# Editing a nanobody against toxin HicA

Target, toxin HicA from Pseudomonadota: MNPEKTLIAVTSGKGVVSFSDLRRLLEGLGFRLARVSGSHHIYVHPSIPRPINIQSKGKDAKPYQVRQLRDIIKEFGLRLEE

Starting nanobody, numbered sequentially along the chain: QVQLQESGGGLVQAGGSLRLSCAASGTIFSLSNMGWYRQAPGKERELVASILDPDSTYYADSVKGRFTISRDNAKNTVYLQMNSLKPEDTAVYYCAVQDLSTGPLYAGYDYWGQGTQVTVSS

Predicted complex (target, then binder):
Amino acid sequence: MNPEKTLIAVTSGKGVVSFSDLRRLLEGLGFRLARVSGSHHIYVHPSIPRPINIQSKGKDAKPYQVRQLRDIIKEFGLRLEE
Amino acid sequence: QVQLQESGGGLVQAGGSLRLSCAASGTIFSLSNMGWYRQAPGKERELVASILDPDSTYYADSVKGRFTISRDNAKNTVYLQMNSLKPEDTAVYYCAVQDLSTGPLYAGYDYWGQGTQVTVSS
Repeated sequence: MNPEKTLIAVTSGKGVVSFSDLRRLLEGLGFRLARVSGSHHIYVHPSIPRPINIQSKGKDAKPYQVRQLRDIIKEFGLRLEE
Repeated sequence: QVQLQESGGGLVQAGGSLRLSCAASGTIFSLSNMGWYRQAPGKERELVASILDPDSTYYADSVKGRFTISRDNAKNTVYLQMNSLKPEDTAVYYCAVQDLSTGPLYAGYDYWGQGTQVTVSS
């Protein structure tokens, strides 16, 4: 799924979001993968005060993870980069 | 299980420098983000700087170019070098540690120090 469709799914709260799509969306929003430790993928963004921990379990992100990312996108005004 | 002890605070004239240190003891986290917060009277606690590794740091806009955060993982210690201090930097500074090996996607800090007073006189 392309990052634009993933962004719509995350911000609308509709649809299932895979971890791979979530990680692609994070990169499109300007996050950089800073560390991988086991299942943990730690992302940082220059405009966001705390890192984001994507811990994958199964194929799809849990609803609370999608909601937390939606809230971060809204709070910090994140947009897809070109 | 983690205890944080700050040191290095004090009174300094505007334009001066201080270096804060925070030693962590107890359980050592393999995946942690460490930071400094400050709280001035009547204001909310605000994040000043945080560090995951030397290439992954964050600074509040009000301190960029003046403050430098670093960490020494062998000593479980985080430092804040504060240069070109201004009276508005006056606050209690708190060390904080976020355990990234557990918890939600975007978590707050799990452990806090007791704070050290920094006072910048004009």

Nothing was measured in an assay; every structure and every effect on binding is a model's prediction.

## 1. Ser101 to Arg

Ser101 to Arg, placed in CDR3 of the starting design, left predicted binding about where it was. Serine had made a backbone hydrogen bond with target His40, whereas arginine only grazed target His40 and Gln55. New contacts of binder Ser30 with target Arg35 and binder Tyr106 with target Phe76 may have offset that loss. The starting sequence remained the working design.

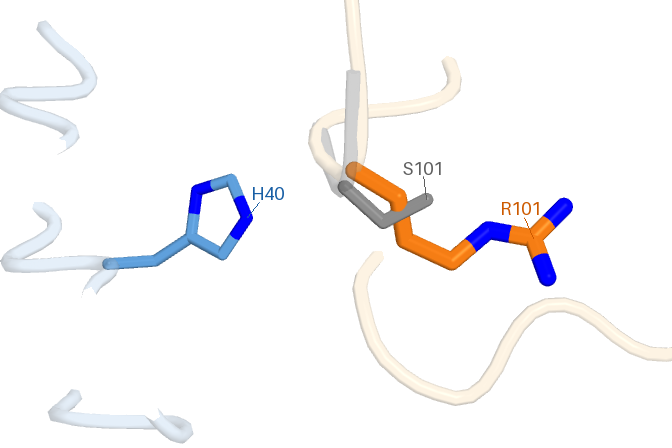
Ser101 to Arg beside target His40, with the old side chain gray, the new one orange and target residues blue. The close-ups each come from a single predicted structure, whose polar contacts are dashed; the discussion ignores those that don't recur across predictions.

## 2. Pro54 to Val

The CDR2 variant Pro54 to Val was predicted to associate about as readily as the working design. Neither residue held a steady contact with HicA, which probably explains the indifference. A backbone hydrogen bond to target Arg35 passed from binder Leu52 to binder Ser30. The edit was not kept.

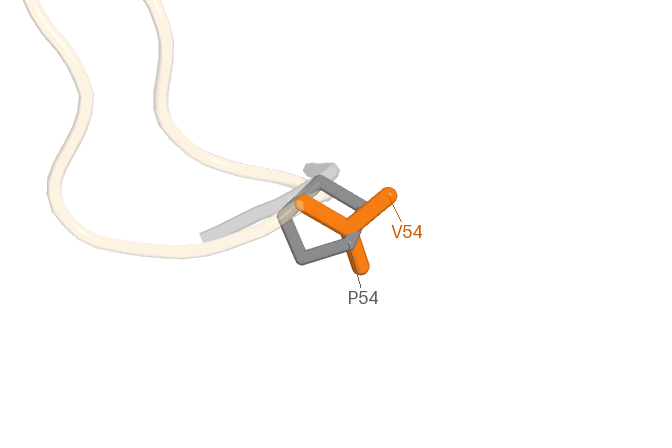
Pro54 to Val, with no target residue near enough to draw.

## 3. Ser101 to Met and Ala107 to Gly

Predicted binding after Ser101 to Met and Ala107 to Gly, both in CDR3, was stronger. Methionine kept the backbone hydrogen bond to target His40 and added packing against that residue, while glycine preserved alanine's backbone bond to target Arg50. Binder Ser30 again replaced Leu52 in bonding to target Arg35. A flexible, nonpolar side chain lying against histidine could explain the gain, but neither edit was tested alone. Both entered the working design.

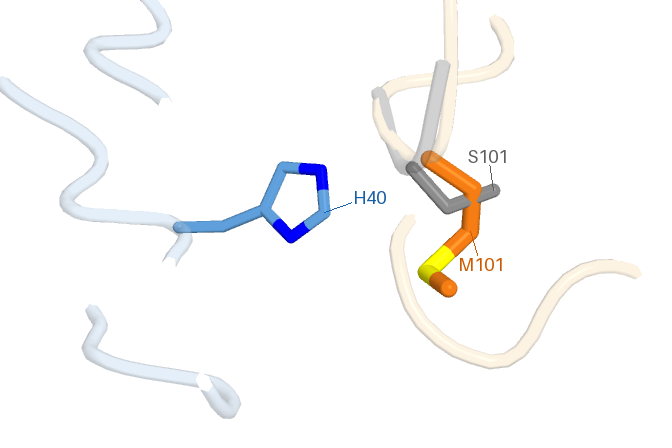
Ser101 to Met beside target His40.

## 4. Gln98 to Trp and Pro104 to His

The CDR3 pair Gln98 to Trp and Pro104 to His was computed to be destabilizing for binding. Tryptophan packed against target Arg50 and Pro51, which glutamine had only brushed. Histidine, like proline, stayed at the fringe of target Asn53 and Gln68, and also grazed target Tyr64. Binder Ser50 gained a hydrogen bond to the backbone of target Pro49. These added contacts did not explain the decline, and the pair was dropped.

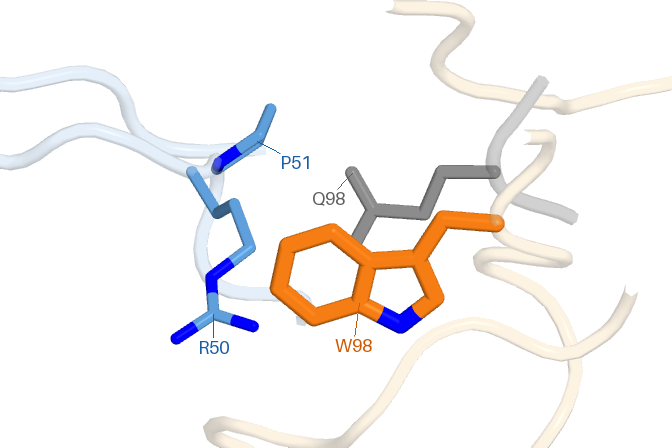
Gln98 to Trp with target Arg50 and Pro51.

## 5. Tyr58 to Phe and Gly107 to Asp

Once Tyr58 to Phe in CDR2 and Gly107 to Asp in CDR3 were introduced, the modelled interaction weakened. Phenylalanine still lay against target Ile48 and Pro49 and added Ser47, but aspartate lost glycine's backbone bond to target Arg50.

Neighboring contacts shifted too. Binder Leu105 gave up its backbone pairing with target Asn53 and its contact with Ile54, resting against Asn53 instead. Binder Tyr106 left target Ile48 and gained hydrogen bonds to target Arg50 and Asp71. This suggested a disturbed CDR3 loop, and neither edit was kept.

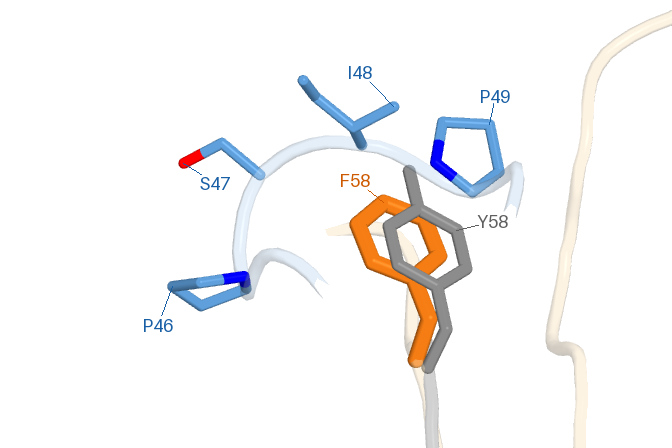
Tyr58 to Phe with target Pro46, Ser47, Ile48 and Pro49.

## 6. Ser50 to Asp and Leu100 to Phe

Ser50 to Asp in CDR2 and Leu100 to Phe in CDR3 shifted predicted binding sharply for the worse. Serine had sat just within reach of target Pro49. Leucine had packed against target Ile42 and Pro51 and made a backbone hydrogen bond to Asn53. The variant could not be placed reliably on HicA, so a poorly accommodated charge or an oversized ring remained only guesses. It was discarded.

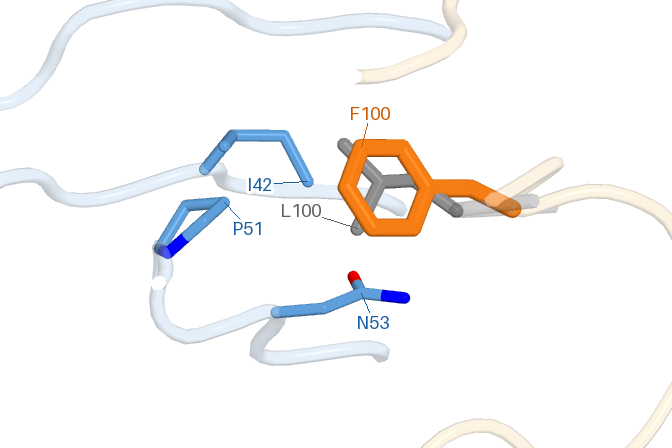
Leu100 to Phe, laid onto the earlier design's pose, with target Ile42, Pro51 and Asn53.

## 7. Leu100 to Phe and Pro104 to Thr

With Leu100 to Phe and Pro104 to Thr in CDR3, the binder was predicted to associate far less readily. Its position on the target was again uncertain. Proline had only skimmed target Asn53 and Gln68, while leucine had been seated on target Ile42 and Pro51. Suspicion fell on Phe100, shared with the previous step, although it was never tested alone. The working design stood.

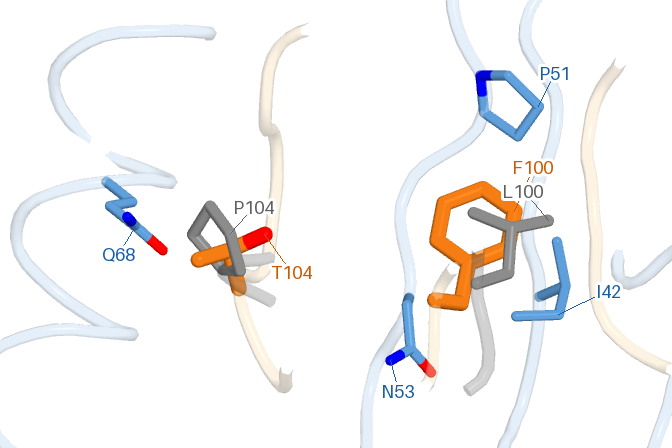
Leu100 to Phe and Pro104 to Thr with target Ile42, Pro51, Asn53 and Gln68.

## 8. Gly107 to Gln

Computed binding after Gly107 to Gln in CDR3 was weaker. The backbone hydrogen bond to target Arg50 disappeared and glutamine found no lasting contact, although binder Ser50 gained a bond to the backbone of target Pro49. Alanine and glycine had both supported the Arg50 bond, while aspartate and glutamine had not, so this position probably needs a very small residue. Gly107 stayed.

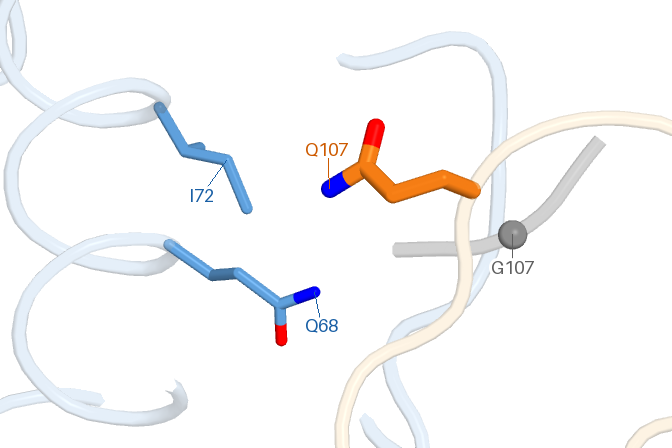
Gly107 to Gln with target Gln68 and Ile72.

## 9. Leu52 to Pro

The CDR2 edit Leu52 to Pro was predicted to destabilize binding. Leucine had rested on target Ile42; proline lay against target Val44 and Pro51 instead, and binder Asp53 picked up target Arg35. Losing the Ile42 contact, or imposing proline's constrained backbone, may have cost more than the new packing returned. Leu52 was retained.

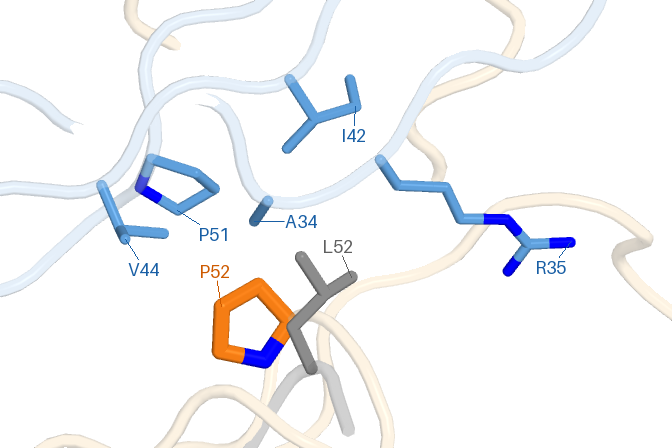
Leu52 to Pro with target Ala34, Arg35, Ile42, Val44 and Pro51.

## 10. Leu105 to Phe and Tyr109 to Phe

Once Leu105 to Phe and Tyr109 to Phe were introduced in CDR3, the predicted interaction strengthened. Phe105 kept leucine's packing against target Ile52, Ile54, Gln65 and Gln68, and its backbone pairing with target Asn53. It lost a backbone bond to Gln68 but reached target Leu22 and Leu69. Phe109 lay against target Arg50 as tyrosine had.

The larger ring at 105 plausibly filled a hydrophobic recess between the target's strand and helices, though the two edits were not separated. Both were carried forward.

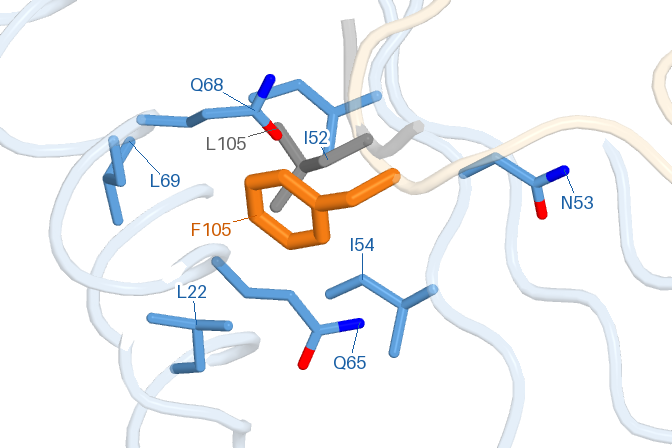
Leu105 to Phe with target Leu22, Ile52, Asn53, Ile54, Gln65, Gln68 and Leu69.

## 11. Tyr106 to Ile

Tyr106 to Ile, placed in CDR3 of the working design, caused a large unfavorable shift in predicted binding. Tyrosine had spanned target Ile48, Arg50 and Ile72. Isoleucine kept Arg50 but otherwise met target Ile52 and Gln68. Binder Gly107 and Phe109 both lost their hold on Arg50, and binder Leu31 left target His40. A short, branched side chain apparently could not replace the ring in supporting this arrangement. Tyr106 stayed.

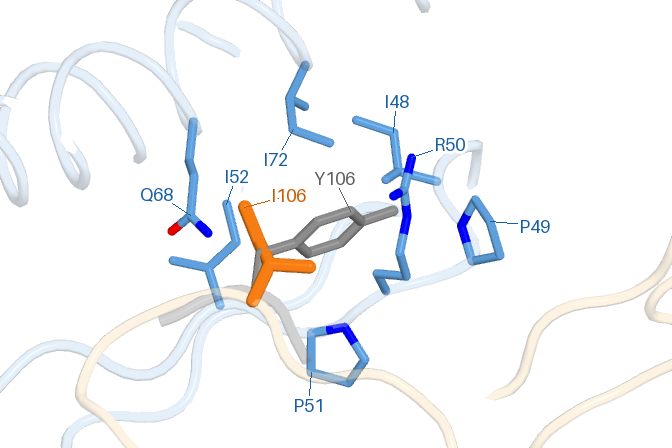
Tyr106 to Ile among target residues including Ile48, Arg50, Ile52, Gln68 and Ile72.

## 12. Ser50 to Trp and Leu52 to Asp

The CDR2 variant with Ser50 to Trp and Leu52 to Asp was expected to associate far less readily. In the working design, serine lightly touched target Pro49, and leucine now only skimmed target Ala34, Arg35, Ile42 and Val44. No dependable complex emerged for the variant. Bulk at 50 or a charge beside a largely nonpolar patch could each have been responsible. Both edits were dropped.

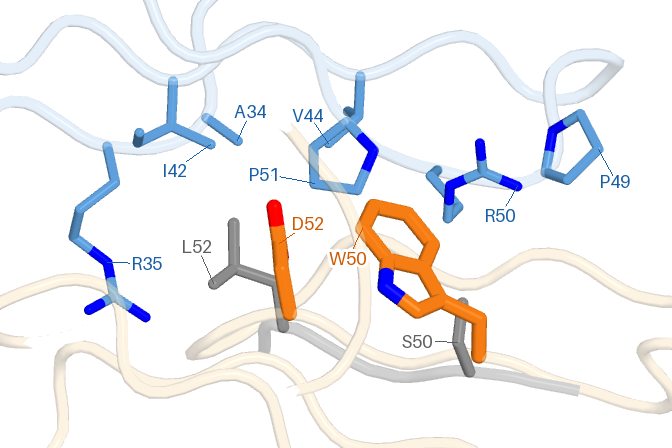
Leu52 to Asp and Ser50 to Trp, laid onto the earlier design's pose, near target residues including Arg35, Ile42, Val44 and Pro49.

## 13. Asn33 to Ile and Ser50 to Pro

Predicted binding after Asn33 to Ile in CDR1 and Ser50 to Pro in CDR2 was much weaker. Asparagine had packed against target Pro51, with serine at the edge of target Pro49. The variant's placement was too uncertain to read new contacts. As in steps 6 and 12, replacing Ser50 accompanied a large loss, but a partner edit obscured the cause. Neither edit was kept.

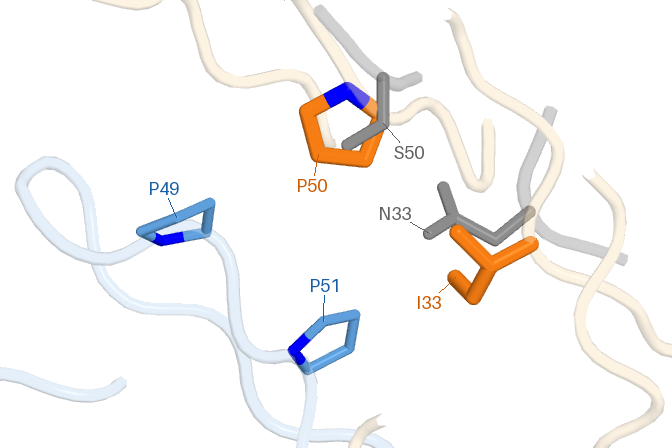
Asn33 to Ile and Ser50 to Pro with target Pro49 and Pro51.

## 14. Leu52 to Tyr and Phe109 to Met

Leu52 to Tyr in CDR2 with Phe109 to Met in CDR3 was computed to be strongly destabilizing for binding. Tyrosine packed more closely than leucine against target Ala34, Ile42 and Val44, but methionine lost the ring's contact with target Arg50. Binder Leu31 and Met101 stopped packing against target His40, and binder Asp55 lost its bond to target Arg32, while binder Ser50 gained one to target Pro49. Crowding at 52, loss of the aromatic face at 109, or both may have loosened the interface. The pair was set aside.

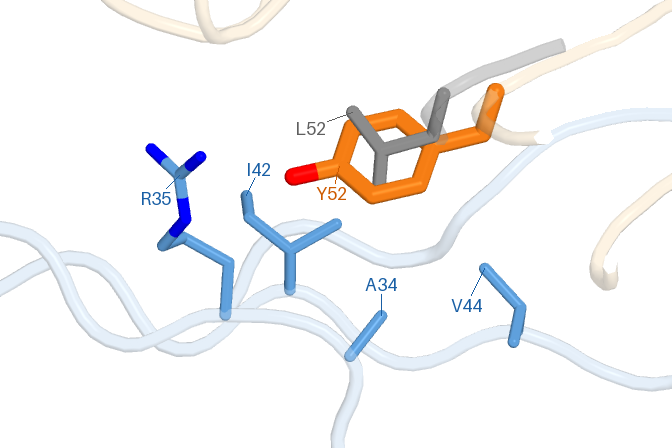
Leu52 to Tyr with target Ala34, Arg35, Ile42 and Val44.

## 15. Pro104 to Arg

Once Pro104 to Arg was introduced in CDR3, the modelled interaction strengthened. Arginine, like proline, made only glancing contact with target Asn53, and binder Met101 lost its backbone bond to target His40. The contacts did not explain the gain, although removing proline may have let the loop settle differently. Arg104 joined the working design.

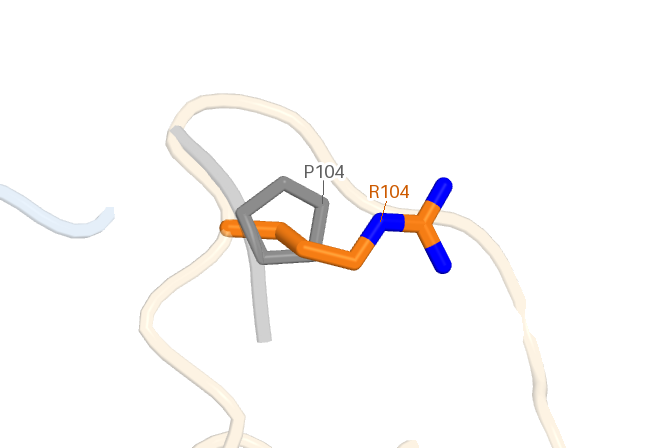
Pro104 to Arg, with no target residue near enough to draw.

## 16. Tyr58 to Phe

Tyr58 to Phe, placed alone in CDR2, left predicted binding essentially unchanged. Both rings lay against target Ser47, Ile48 and Pro49, so the hydroxyl appeared dispensable. This also made Asp107 the likelier cause of the decline in step 5, although the working design had since changed. Tyr58 stayed.

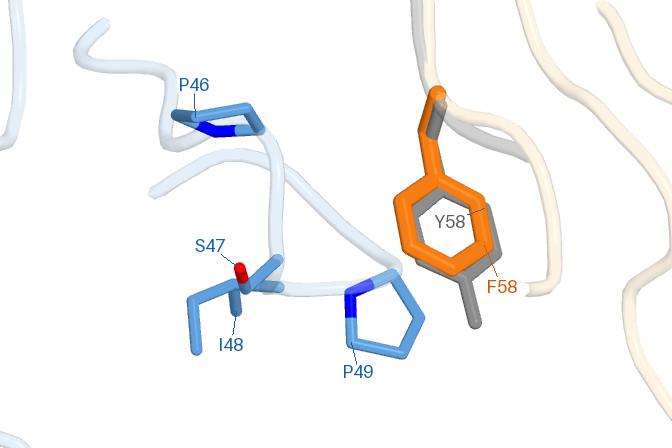
Tyr58 to Phe beside target Pro46, Ser47, Ile48 and Pro49.

## 17. Asn33 to Trp and Arg104 to His

The variant with Asn33 to Trp in CDR1 and Arg104 to His in CDR3 was predicted to associate much less readily. Tryptophan kept asparagine's contact with target Pro51, added Val44 and Arg50, and hydrogen-bonded to the backbone of target Pro49, as did binder Ser50. Histidine, like arginine, only grazed target Asn53. However, binder Leu31 came off target His40 and binder Leu52 off target Ile42. The bulky indole may have displaced that packing, and losing Arg104 may also have mattered. Neither edit was kept.

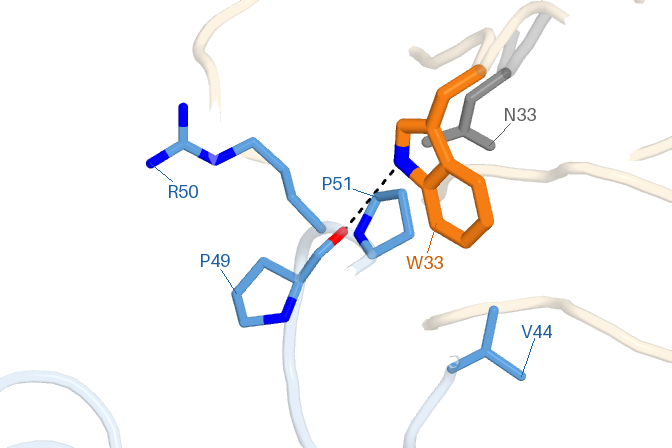
Asn33 to Trp with target Val44, Pro49, Arg50 and Pro51.

## 18. Ser30 to Pro and Gly103 to Ser

Modelled binding after Ser30 to Pro in CDR1 and Gly103 to Ser in CDR3 was weaker. Proline lost serine's faint contact with target Arg35. Glycine had brushed target His40, Asn53 and Gln55, of which Ser103 reached only Asn53. Binder Leu31 also lost target Ser37 and His40, and binder Leu52 lost target Ile42. Both edits restrict backbone freedom, so either could have shifted the loops. The pair was dropped.

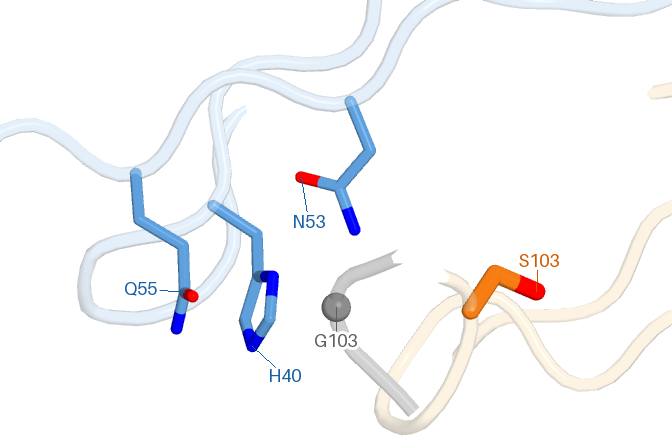
Gly103 to Ser with target His40, Asn53 and Gln55.

## 19. Gly103 to Arg

The CDR3 edit Gly103 to Arg was destabilizing for predicted binding. Glycine's light contacts with target His40, Asn53 and Gln55 gave way to a backbone hydrogen bond with target Tyr64. Binder Thr102 gained a backbone bond to target Asn53, and binder Leu52 moved from target Ile42 to Arg35. Both variants lacking Gly103 had lost that Ile42 contact, suggesting that glycine helped the binder seat itself. The edit was not kept.

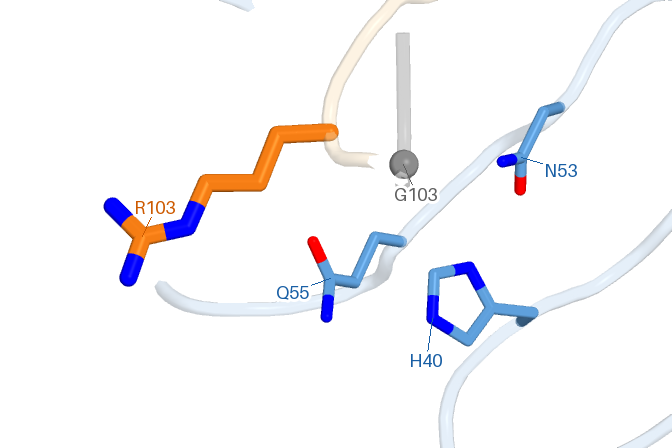
Gly103 to Arg with target His40, Asn53 and Gln55.

## The final design and what HicA favors

The best design was the working design from step 15: QVQLQESGGGLVQAGGSLRLSCAASGTIFSLSNMGWYRQAPGKERELVASILDPDSTYYADSVKGRFTISRDNAKNTVYLQMNSLKPEDTAVYYCAVQDLMTGRFYGGFDYWGQGTQVTVSS

It carried Ser101 to Met, Pro104 to Arg, Leu105 to Phe, Ala107 to Gly and Tyr109 to Phe, all in CDR3. Its predicted binding was far better than that of the starting design, and its interface was modelled with confidence.

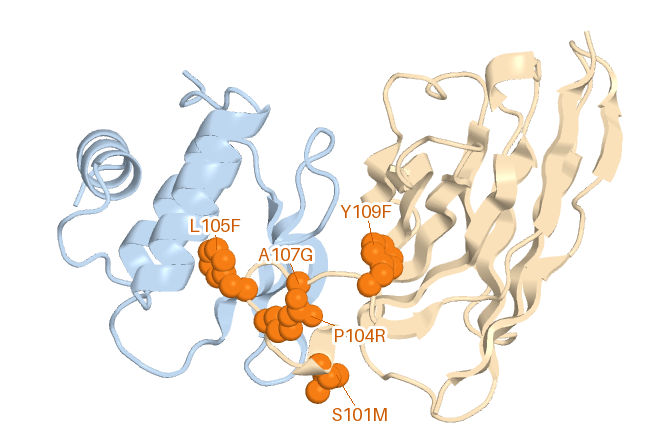
The final complex, with the target pale blue, the binder pale orange and side chains that differ from the start as orange spheres.

The predictions favored a binder whose CDR3 hydrogen-bonds through its backbone to target Asn53 and Arg50, with nonpolar side chains around those bonds. That meant leucine at 100 against target Ile42 and Pro51, methionine at 101 against target His40, and phenylalanine at 105 reaching target Leu22 and Leu69. It also meant tyrosine at 106 across target Ile48, Arg50 and Ile72, and an aromatic ring at 109 against Arg50. The preferences for Leu100, Met101, Phe105 and Phe109 rested on paired edits. Glycine suited 103 and 107, and arginine was favored at 104 without an evident contact to explain it.

Outside CDR3, the predictions favored keeping binder Leu31 and Leu52 on the target surface around His40 and Ile42, binder Asp55 and Ser56 at target Arg32, and either tyrosine or phenylalanine at 58 against the target loop around Ile48. Small polar residues appeared safest at 33 and 50. The predictions argued against larger side chains at 103 and 107, proline at 52, loss of the ring at 106 and, probably, phenylalanine at 100. Extra local packing from a bulky residue was no sign of better predicted binding when established contacts were lost elsewhere.